# A minibinder against a DUF4154 domain-containing protein

The target is a DUF4154 domain-containing protein from an Alphaproteobacteria bacterium.

Target sequence: MTKKPIGTRWRAALLAMPVLLATFPLAAQAEVTQKDFQVIARALSFVQNGPKGTVDIAIVHDPGNAASMADAQAAQNVLAGGFKAGALTLNPVMVPVSDLGKVAGTGAIFVTTGTDAHHGAIQGASQSNGLVTITDDRGCVNSGKCAMFVASSPKVEIIVNGSAASALNITFDSAFRMMITEL

Starting binder: SEEEQRRKDERYLARLRRALERRDVERFFDILEEVKGEYEAPEFNAFVALMFRRLGPLKRRVL

All structures and effects on binding described here are computer predictions, not laboratory measurements.

## Along binder helix 3

The first design carries F44Q, replacing a helix 3 phenylalanine that only grazes target A175. The binder is predicted to be about as sticky as the starting sequence, which remains the reference. Q44 finds no lasting partner, so the ring probably contributes little.

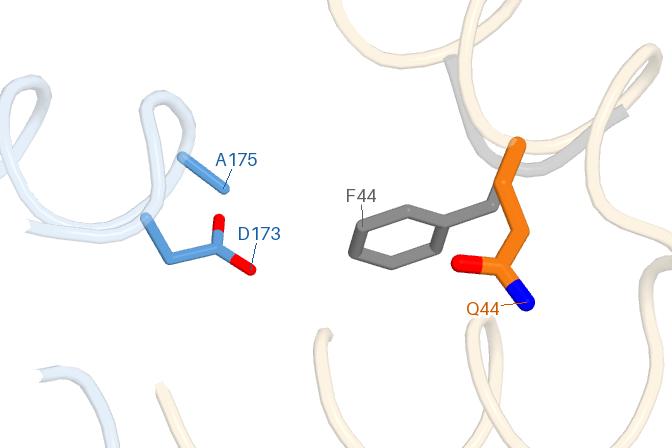
F44Q near target D173 and A175, with the old side chain gray, the new one orange and target residues blue. The close-ups each come from a single predicted structure, whose polar contacts are dashed; the discussion ignores those that don't recur across predictions.

V62L changes a residue near the end of helix 3 that has no stable hold on the target. In predicted binding, the design matches the reference. Leucine makes no stable contact either, and is not kept.

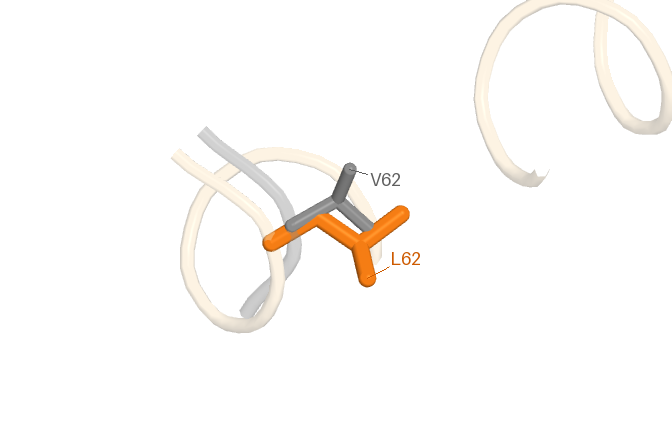
V62L, with the old binder overlaid on the new pose and no target residue close enough to draw.

K59I replaces a lysine that hydrogen-bonds to the backbone of target R177 and I180 and rests against M178. Predicted binding worsens. I59 keeps none of these contacts, the binder settles differently, and its L20, V25 and F28 lose contacts with target M178 or M179. Isoleucine's side chain cannot donate hydrogen bonds, which likely removes an anchor.

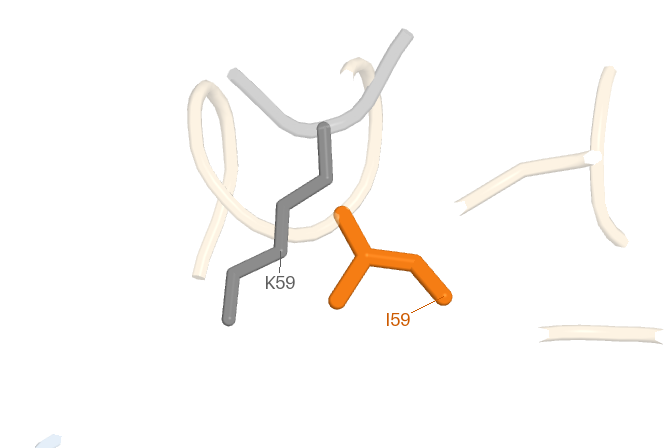
K59I, with the old binder overlaid on the new pose and no target residue within drawing range.

K59R changes the same backbone-binding lysine. When introduced, it improves predicted binding, and this design becomes the reference. R59 keeps lysine's contacts and adds a hydrogen bond to the backbone of target M178. Its guanidinium group carries several donors, which plausibly suits a cluster of backbone carbonyls.

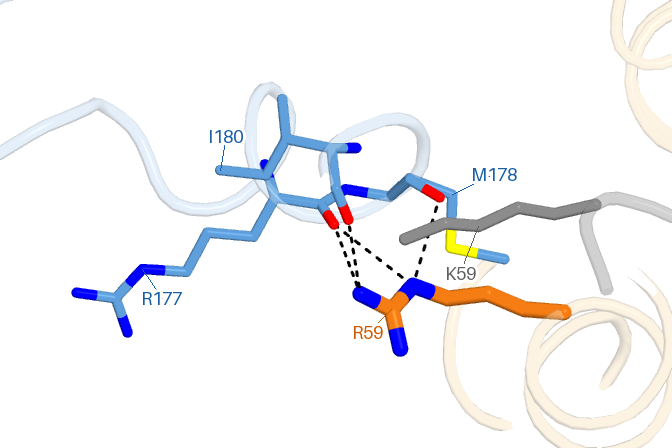
R59 in place of K59, with target R177, M178 and I180.

## Around target F46 and residues 174–179

F29L shrinks a helix 2 residue that lies against target R42, F46, F176 and M179. The computed verdict is unfavorable. L29 retains only R42 and F176, and although binder L32 picks up F46, L55 lets go of target M178. In this background, the lost hydrophobic contact may be insufficiently compensated.

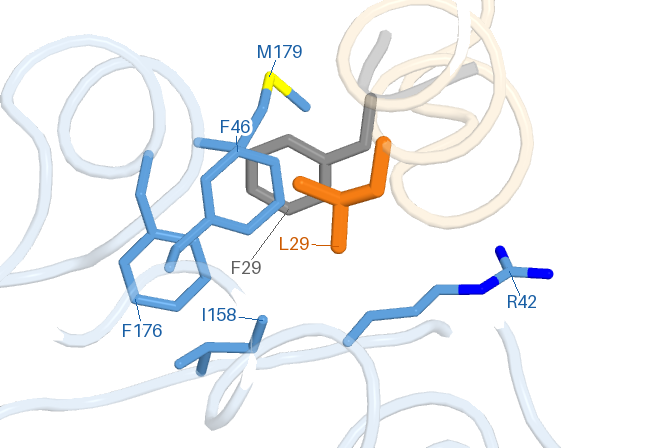
F29L among target R42, F46, I158, F176 and M179.

Binder M51, on helix 3, sits against target A175 and M178. If M51K is applied, binding is expected to fall sharply. K51 holds neither partner, and amid other rearrangements binder K36 loses its salt bridge to target D173. The likely cause is a charge placed against nonpolar surface, where shedding water is costly.

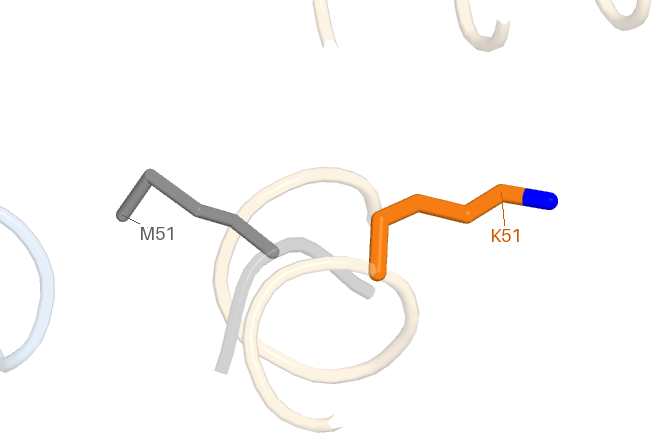
M51K, with the old binder superposed on the new pose and no target residue near enough to show.

F52W enlarges a helix 3 ring that touches target S174, R177 and M178. It makes the binder stickier in the prediction, and joins R59 in the reference. W52 still lies against R177 and M178 and hydrogen-bonds to S174, including its backbone, while binder V48 gains contact with S174. The indole seems to help by combining a broad face with an NH donor.

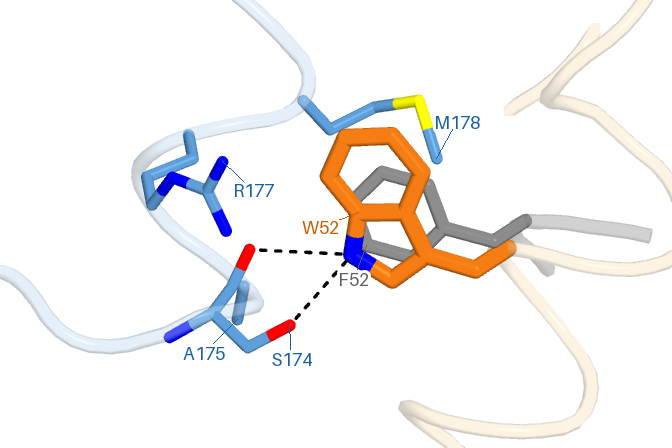
F52W beside target S174, A175, R177 and M178.

F44G removes the ring that brushes target A175. The design is predicted to stand level with the reference and is set aside. G44 has no persistent contact and binder V48 slips off target S174, again suggesting that little depends on this phenylalanine.

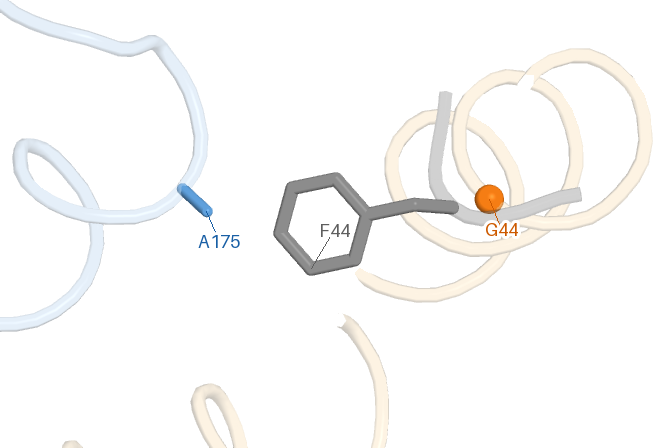
F44G near target A175.

V48L lengthens a helix 3 side chain nestled against target S174 and A175. Predicted binding holds, and valine stays. L48 only skims those residues, binder M51 loses target A175, and W52 trades one S174 hydrogen bond for simple contact. The extra bulk apparently offers no better fit.

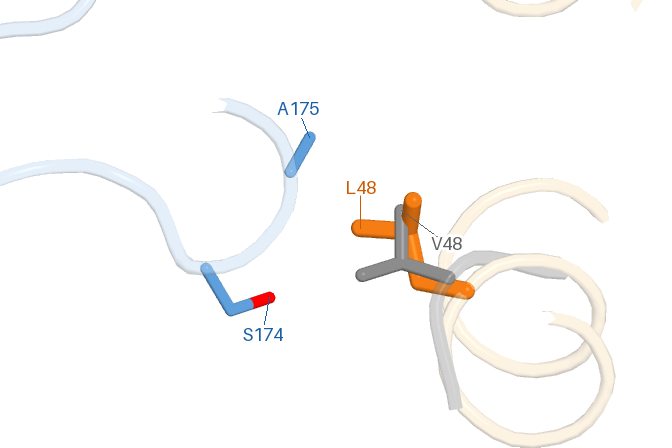
V48L facing target S174 and A175.

F29M replaces the helix 2 ring, which in the current reference touches target I158 as well as R42, F46, F176 and M179. It has no appreciable effect on predicted binding and is not kept. M29 retains R42 and I158, and binder V25 also reaches I158. An aromatic ring therefore seems dispensable here.

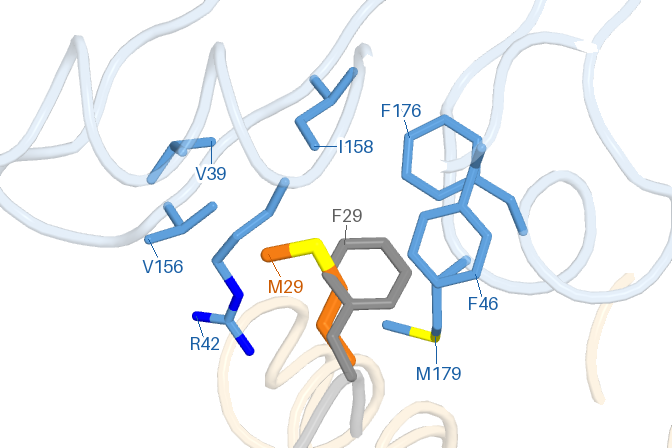
F29M with nearby target residues, including R42, F46, I158, F176 and M179.

## Polar contacts of helices 2 and 3

R59N replaces the arginine that binds the backbone of target R177, M178 and I180. The predicted effect is unfavorable. N59 still touches M178 but forms none of those hydrogen bonds, and binder V48, W52 and L63 each lose an interaction. Asparagine has a donor but is probably too short, and it lacks the positive charge.

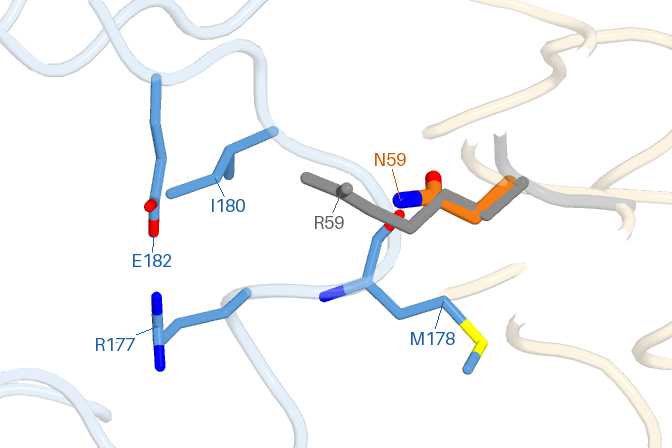
R59N alongside target R177, M178, I180 and E182.

Binder E33, on helix 2, forms a salt bridge with target R42. With E33F applied, modelled binding goes down. F33 merely brushes target S45, while binder F29 loses target F46 and W52 loses a hydrogen bond to S174. The ring apparently gives little in return for the charge pair.

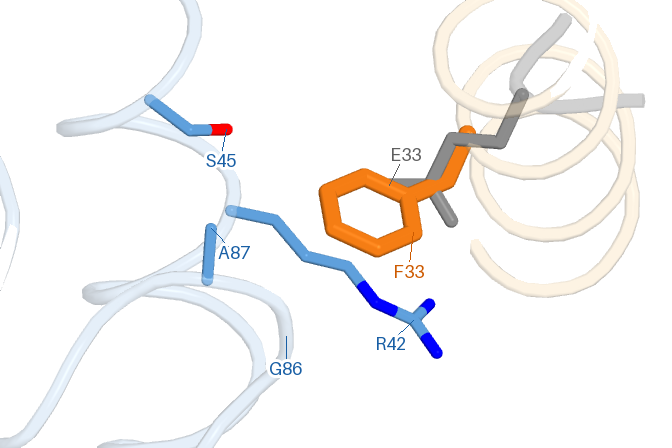
E33F near target R42 and S45.

W52R replaces the tryptophan that hydrogen-bonds to target S174 and covers R177 and M178. It renders the binder less sticky in the model. R52 touches S174 and M178 without the hydrogen bonds, and binder V48 and L55 each lose a contact. Donors alone seem insufficient without a rigid ring to position them, and a positive charge near target R177 may also hurt.

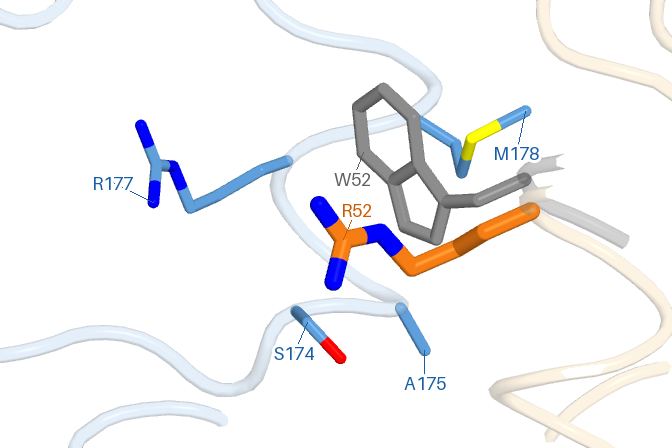
W52R next to target S174, A175, R177 and M178.

F44Y adds a hydroxyl to the ring that grazes target A175. This design outperforms the reference in predicted binding and takes its place. Y44 leans on target D173 and hydrogen-bonds to it. Since glutamine made no such bond, the gain probably needs both a donor and the reach of the ring.

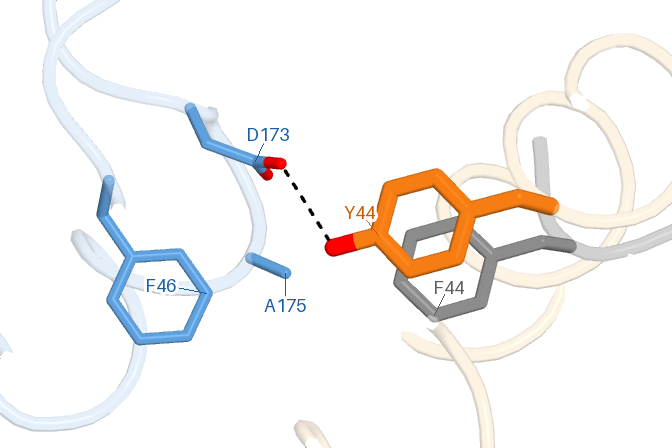
F44Y with target F46, D173 and A175.

## The binder's helical face from residue 20 to 51

F29L is now tested in a binder carrying Y44, W52 and R59, where F29 touches target R42, F46, I158, F176 and M179. Predicted binding improves, and L29 enters the reference. Leucine again contacts only R42 and F176, but binder E33 now rests against F46 and the backbone of binder R23 hydrogen-bonds to target K155, while W52 loses R177.

The same mutation was unfavorable before W52 and Y44 arrived. Their added hold may let helix 2 settle differently, though the contacts do not clearly explain the reversal.

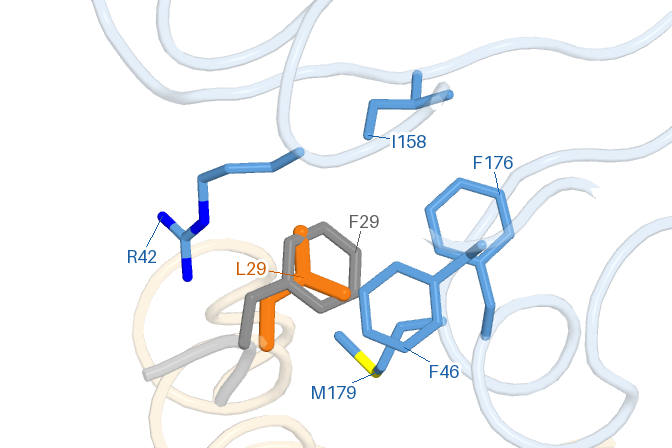
F29L in the Y44 and W52 background, with target R42, F46, I158, F176 and M179.

E26L replaces a helix 2 glutamate that forms a salt bridge with target K35 and touches V156. It leaves predicted binding essentially unchanged, so E26 stays. L26 lies against target K35, Q38, V39 and R42, but polar links are lost, including the bridge from binder E33 to R42. The new packing may roughly offset those losses.

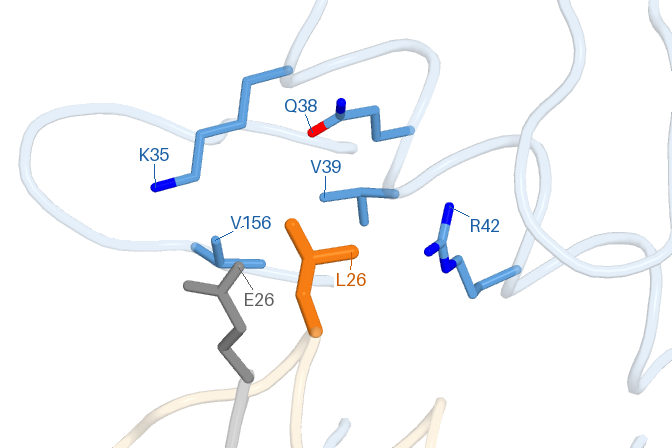
E26L among target K35, Q38, V39, R42 and V156.

M51Q changes the methionine resting on target A175 and M178. The computed verdict is neutral, and methionine is retained. Q51 keeps both contacts and adds a hydrogen bond to the A175 backbone. This suggests that lysine's problem was its charge rather than polarity in general.

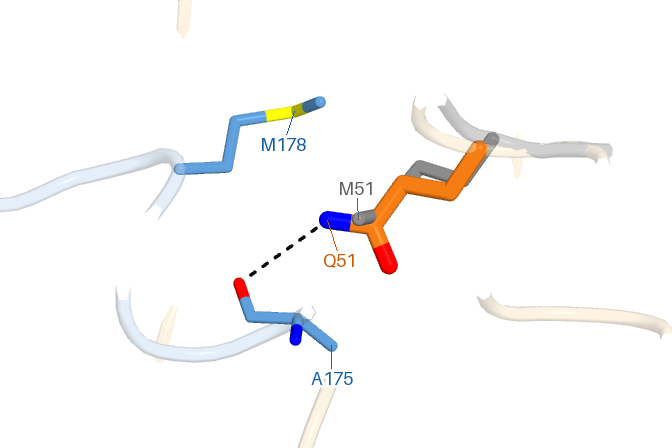
M51Q against target A175 and M178.

L20V shortens a helix 1 residue that touches target M179. Binding is expected to stay flat, and the reference is unchanged. V20 contacts both M178 and M179, so either hydrophobic side chain seems adequate.

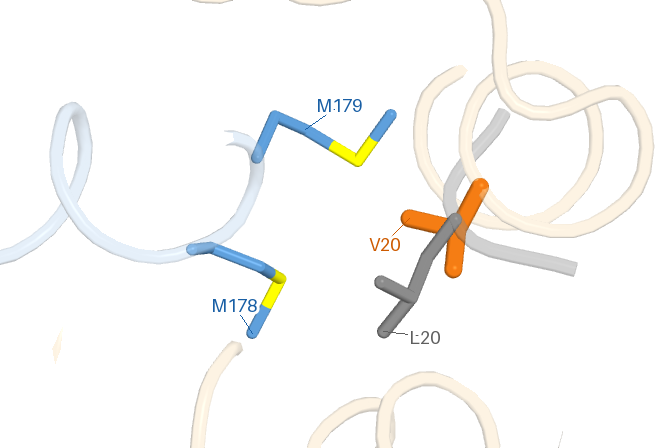
L20V beside target M178 and M179.

## The whole interface

The best design carries F29L, F44Y, F52W and K59R. It is predicted to bind far better than the starting sequence, with a confidently modelled interface.

Final binder: SEEEQRRKDERYLARLRRALERRDVERFLDILEEVKGEYEAPEYNAFVALMWRRLGPLRRRVL

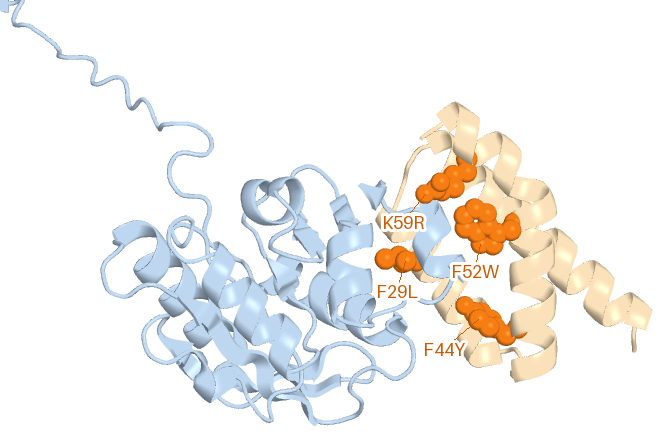
The final complex, with the target pale blue, the binder pale orange and the mutated side chains as orange spheres.

The predictions favor a binder that covers target A175, F176, M178 and M179 with mostly nonpolar side chains, here L20, V25, F28, L29, L32, V48, M51, L55 and L63. Binder position 51 accepts methionine or uncharged glutamine. Position 29 suits a hydrophobic residue whose best size depends on the rest of the design.

Around that patch, they favor well-placed donors on the binder: arginine at 59 for the backbone of target R177, M178 and I180, tryptophan at 52 for S174, and tyrosine at 44 for D173. Binder E33 is worth keeping opposite target R42. Salt bridges from binder D30 to R42 and K36 to D173 are present but untested, while the one from E26 can be traded for packing.

The predictions disfavor lysine at binder position 51 most strongly, and also short or nonpolar residues at 59, arginine at 52 and phenylalanine at 33.